User: The target is a putative restriction endonuclease domain-containing protein from Ktedonobacter sp.

Target sequence: MTLPDHSIIGNNIGRILGNLLQGRRCIVYNSDLYVELSDNYRVCPDATVSCDPRDRRSQDAIRYPCLVVEVLSPTTEARDRGKKSLHYRSCPTIQEYLLINADSPIIEVFRREKKGFWALYTLGRDDIIELPNLEIHFPVAEVYQNTSFEDE

Starting minibinder: MEEDTLEDIITLDKKYTLEELLDKFQELLEKLKDKKITGGEIIVTDEDGNEHVIEVYPILDENGNVIAFDAIVKRHKDAFEGTATIKIYYKQ

Co-folded model of the target and the binder:
Amino acid sequence: MTLPDHSIIGNNIGRILGNLLQGRRCIVYNSDLYVELSDNYRVCPDATVSCDPRDRRSQDAIRYPCLVVEVLSPTTEARDRGKKSLHYRSCPTIQEYLLINADSPIIEVFRREKKGFWALYTLGRDDIIELPNLEIHFPVAEVYQNTSFEDE
Amino acid sequence: MEEDTLEDIITLDKKYTLEELLDKFQELLEKLKDKKITGGEIIVTDEDGNEHVIEVYPILDENGNVIAFDAIVKRHKDAFEGTATIKIYYKQ
Repeated sequence: MTLPDHSIIGNNIGRILGNLLQGRRCIVYNSDLYVELSDNYRVCPDATVSCDPRDRRSQDAIRYPCLVVEVLSPTTEARDRGKKSLHYRSCPTIQEYLLINADSPIIEVFRREKKGFWALYTLGRDDIIELPNLEIHFPVAEVYQNTSFEDE
Repeated sequence: MEEDTLEDIITLDKKYTLEELLDKFQELLEKLKDKKITGGEIIVTDEDGNEHVIEVYPILDENGNVIAFDAIVKRHKDAFEGTATIKIYYKQ
């Protein structure tokens, strides 16, 4: 894994989401803005989408995210990643959560279902990411453009 | 060590969504409200004999309380047809 790949992936996902959501009420945020979850836990995900007008008026943090995206780094410990996931699950506005691997072209999609269920999909390079809550889809391969994995 | 299984077999009389399969899982889960759930499966077998297995795992907080369930679907599927076998694993 290389540090440039992590940065390239982060820029790719922000661009993809921005393009697909252009002209809609949803805003795509990068890692420079805190997301404050409903349990007061604060994170800076690599990308966050909010379609809630209360977040447009906020001066300090996003509080009603519907999508959170994390690009895995070489320093992320499994325990810290698992703890963060519990906080995302506790936030009732989050409908999808993406884990994008920077070591291989694998993306995990967690989708909130009713009655406390989450559906987990594991996607490879040839797959399509479906985000039905936002009514968008895009190829996994686009997330990995210009990375060391592009032809893998 | 004393893990038991509750099982139900459902003929899918229409095209089911994931949500509808999970509703059936939840109905069976309600029969085990006093039990410690350790896992589950939904195995959908179509008329050609192809299986799609959805594994279900409880998600625990720091105190060991179940706060959610993960359904491992792997690939998106618009609809499920055929027969669904629902298994829930639990301890007394």

Expert: All structures and binding effects here are predicted by a model, not measured in experiments.

User: What does F25L/K74Y do to the binder?

Expert: It brings a large predicted loss. F25, in the first helix, rests against the target's F117, while loop residue K74 forms backbone hydrogen bonds with the target's L120 and T122. The mutant cannot be placed reliably, so the cause is unclear.

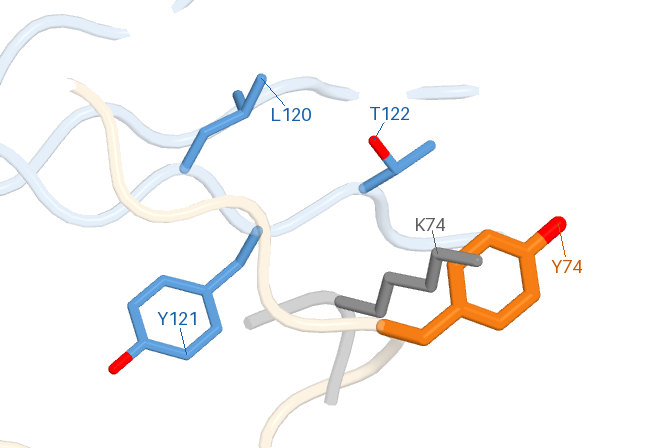
K74Y near the target's L120, Y121 and T122, with the old side chain gray, the new one orange and target residues blue. Each close-up shows one of several predicted models, with close polar atoms joined by dashes; the text follows the consensus of the predictions, so the two can differ.

User: And Q26E/A68L?

Expert: This mutant is predicted to bind more tightly and becomes the working design. On the helix, E26 keeps contact with the target's F117 and adds a salt bridge to its K114. On the fourth strand, A68 only grazes the target's G116 and W118, whereas L68 lies against both and reaches R89. Charge pairing and fuller packing may both help, despite the loss of the binder's E19 salt bridge and K74 backbone bonds.

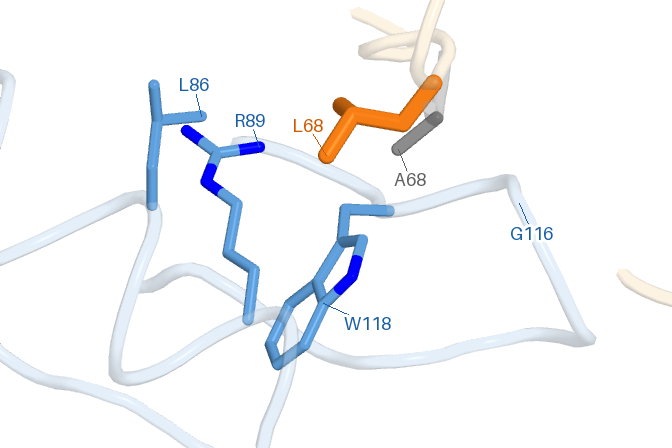
A68L with the target's L86, R89, G116 and W118.

User: What about E26N/A71L?

Expert: It underperforms the working design in silico. Neutral N26 still meets the target's F117 but gives up the K114 salt bridge. Strand residue 71 keeps its backbone bonds and, as leucine, adds contact with the target's F117, W118 and A119. The lost charge may outweigh that packing, or leucine may crowd the site.

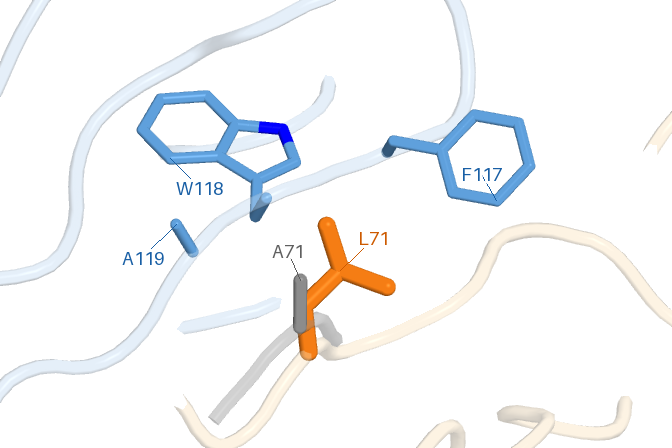
A71L with the target's F117, W118 and A119.

User: How does D70G/R75Q fare?

Expert: It is predicted to weaken binding greatly. Glycine removes D70's salt bridge to the target's R89 and may loosen the strand, and the binder's L68 also leaves R89. In the loop, Q75 loses the arginine's faint contact with the target's Y121. D70G seems the likelier cause, though it is not isolated.

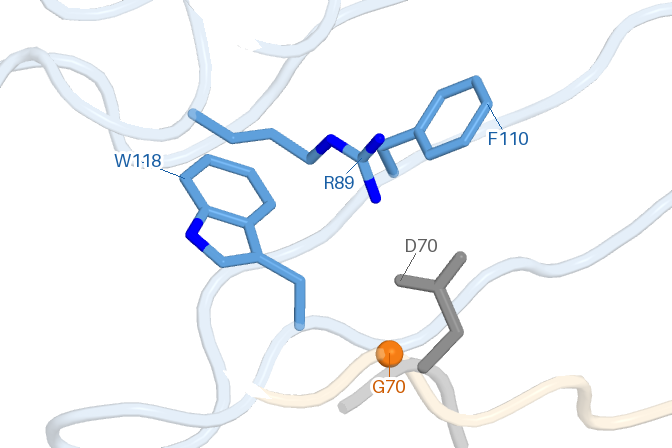
D70G with the target's R89, F110 and W118.

User: What happens with L18I/L29Q?

Expert: The result is far inferior by the score, with no dependable binding arrangement. L18 normally touches the target's E113, while L29 has no lasting target contact. A beta-branched or polar replacement might unsettle their helix, but the contacts cannot settle this.

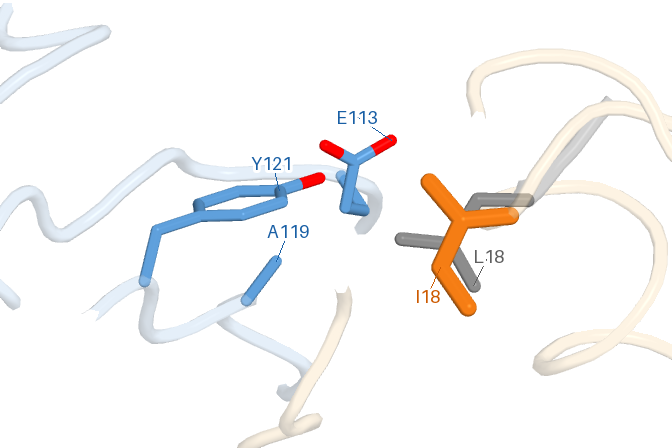
L18I, overlaid on the earlier design's pose, with the target's E113, A119 and Y121.

User: And E26D/F69L?

Expert: The predicted loss is large, and the model finds no convincing complex. Aspartate shortens the acid that pairs with the target's K114. Leucine replaces a strand residue whose ring meets the target's F117 and whose backbone bonds to G116 and W118. Either change could matter.

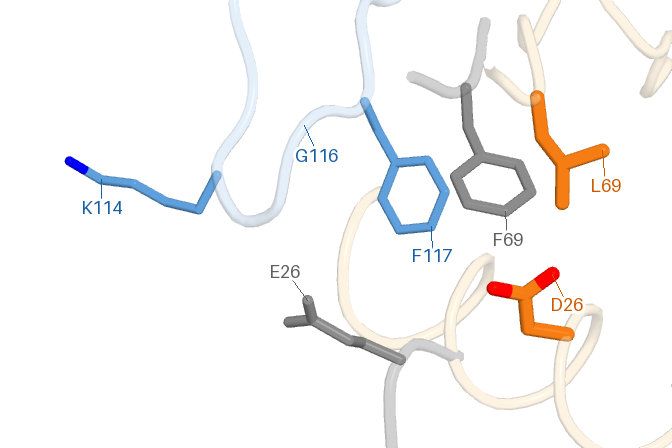
F69L and E26D with the target's K114, G116 and F117.

User: What does E19V/A71I do?

Expert: It is predicted to bind more weakly. Helix residue E19 lies against the target's K114, but V19 merely brushes E113. I71 adds contact with the target's F117, W118 and A119, while the binder's V73 loses its backbone bond to the target's L120. Extra bulk may disturb the strand pairing.

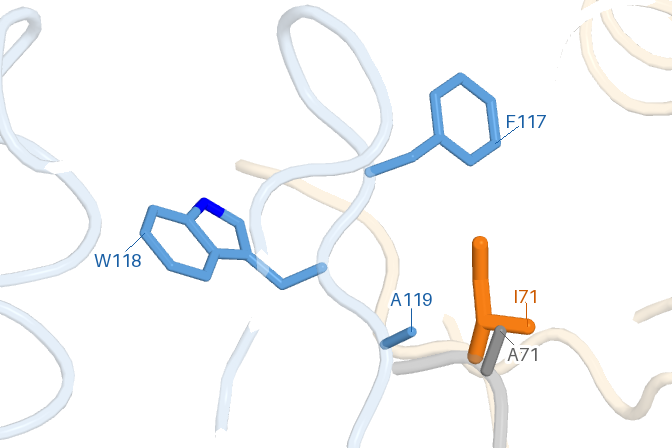
A71I with the target's F117, W118 and A119.

User: How about E26I/L68D?

Expert: It underperforms badly in silico. I26 touches the target's K115 and F117 but cannot form the K114 salt bridge. D68 gains a salt bridge to the target's R89 and a hydrogen bond to W118. These may not repay the cost of removing water from a charged group where leucine used to sit.

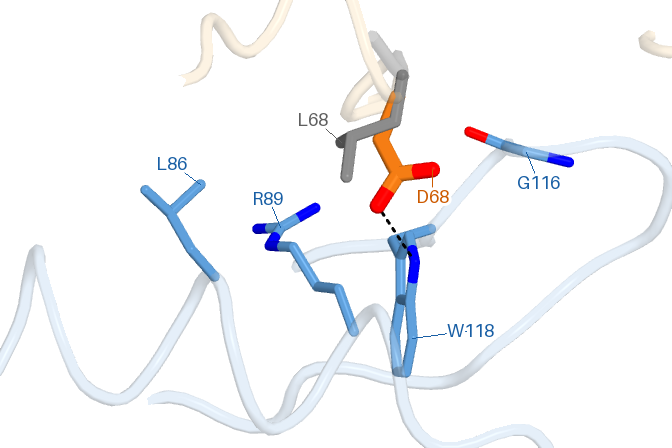
L68D with the target's L86, R89, G116 and W118.

User: And E19N/I67W?

Expert: This is a predicted gain, and it becomes the working design. N19 stays against the target's K114 and hydrogen-bonds to the backbone of E113. On the strand, I67 scarcely reaches the target's L86, whereas W67 lays its broad ring against R89 and S90. The binder's K74 also regains its backbone bonds. Both changes plausibly contribute.

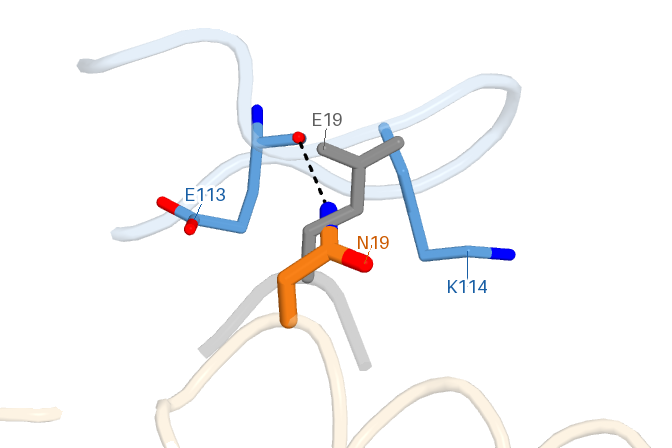
E19N with the target's E113 and K114.

User: What comes of I59V/H76E?

Expert: Predicted binding is about the same, so the working design stays. Position 59, on the third strand, skims the target's L86 either way. Loop residue E76 keeps contact with the target's Y121, reaches E130 and forms a salt bridge with R111. Losing the binder's K74 backbone bonds may offset this.

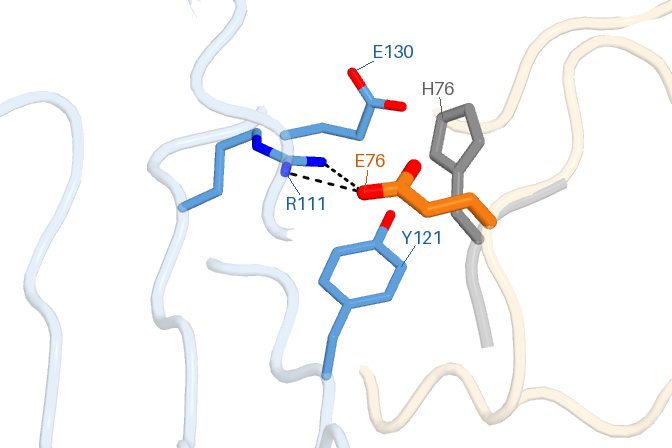
H76E with the target's R111, Y121 and E130.

User: What about E26D/L68E?

Expert: It is inferior by the score. D26 preserves the contacts with the target's K114 and F117. E68 trades leucine's packing against the target's W118 for a hydrogen bond and pairs with R89, while the binder's W67 loses that arginine. The acid may compete with the tryptophan.

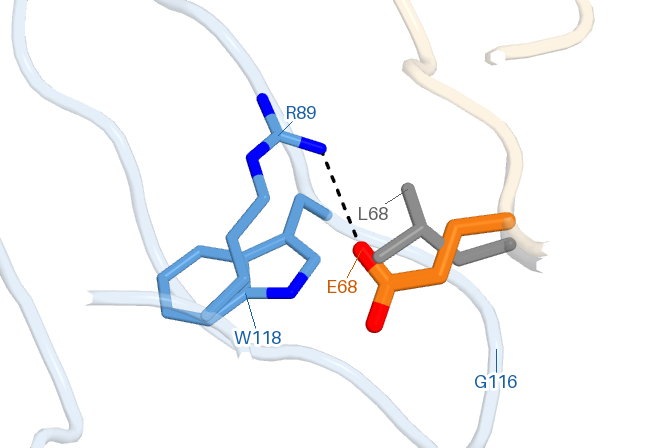
L68E with the target's R89, G116 and W118.

User: And L18M/F69L?

Expert: This mutant is predicted to bind far more weakly and has no trustworthy placement. It alters both the leucine beside the target's E113 and the ring against its F117. F69L has now accompanied this result with different partners, suggesting that the ring matters.

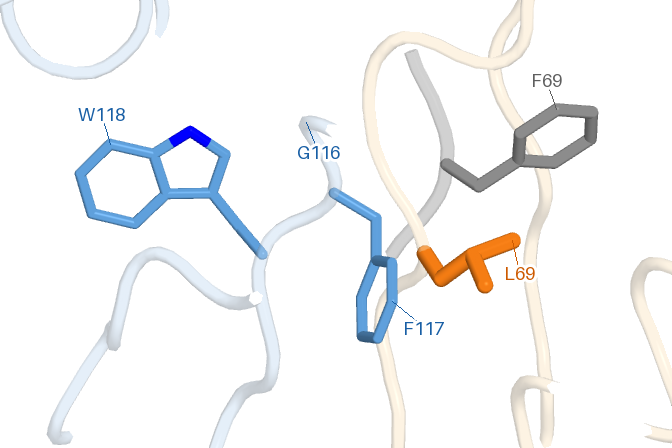
F69L with the target's G116, F117 and W118.

User: How does E26R/L68Y do?

Expert: It gives a large predicted loss. R26 hydrogen-bonds to the backbone of the target's K114 and K115, but replaces a salt bridge with positive charge near lysines. Y68 adds a hydrogen bond to the target's R89. The binder's L18 and N19 lose their contacts, hinting that the helix shifts.

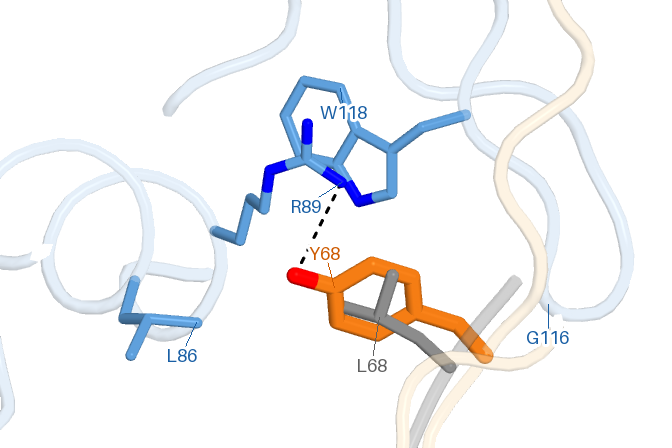
L68Y with the target's L86, R89, G116 and W118.

User: What does W67N/V73P do?

Expert: It is predicted to weaken binding. N67 gives up the target's R89 and S90 and only grazes G116. P73 still touches the target's Y121 but loses the backbone bond to L120, consistent with proline lacking an amide hydrogen.

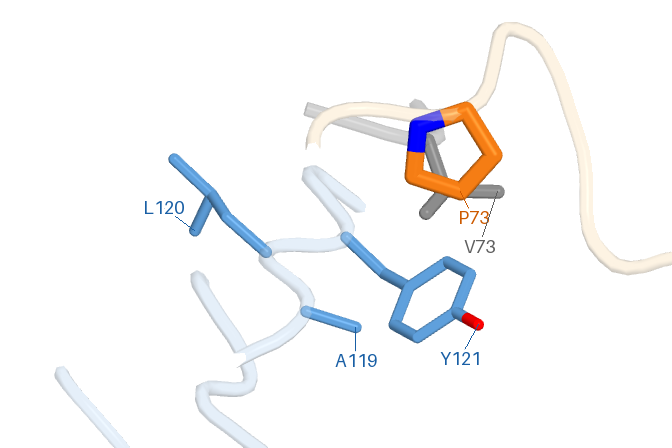
V73P with the target's A119, L120 and Y121.

User: And W67V/H76V?

Expert: It underperforms in silico. V76 retains histidine's contact with the target's Y121, but V67 no longer holds any target contact, and the binder's K74 loses its backbone bonds. The missing tryptophan surface is a plausible cause.

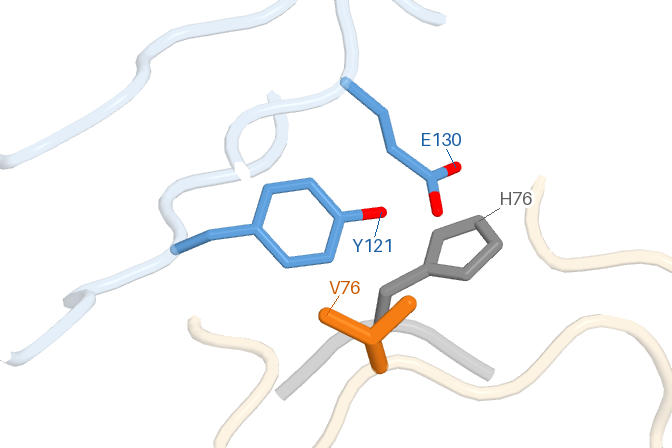
H76V with the target's Y121 and E130.

User: Which design is best overall, and what does this target want?

Expert: The best carries E19N/Q26E/I67W/A68L. Its modelled interface is confident, and it is predicted to bind far more tightly than the start.

Final sequence: MEEDTLEDIITLDKKYTLNELLDKFEELLEKLKDKKITGGEIIVTDEDGNEHVIEVYPILDENGNVWLFDAIVKRHKDAFEGTATIKIYYKQ

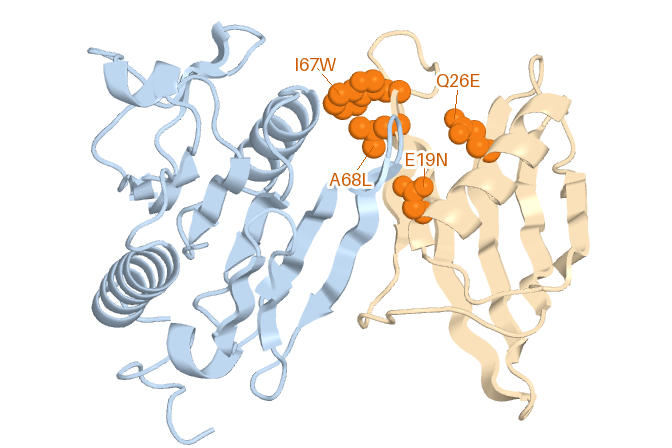
The final complex, with the target pale blue, the binder pale orange and changed side chains as orange spheres.

The predictions favor a strand and loop whose backbone, at binder positions 69, 71, 73 and 74, pairs with the target's G116, W118, L120 and T122. Along that strand they favor a large aromatic at 67 and an acid at 70 for the target's R89, leucine at 68 for its W118, and a small residue at 71.

The binder's L22, F25 and F69 supply hydrophobic contact with the target's F117. On the helix, L18 and a hydrogen-bonding N19 suit the target's E113, and acids at 23 and 26 suit its K114.

The predictions argue against removing the charge at 26, acids at 68, leucine at 69, glycine at 70, bulk at 71, proline at 73 and smaller residues at 67. Since every change comes paired with another, each of these preferences is an inference.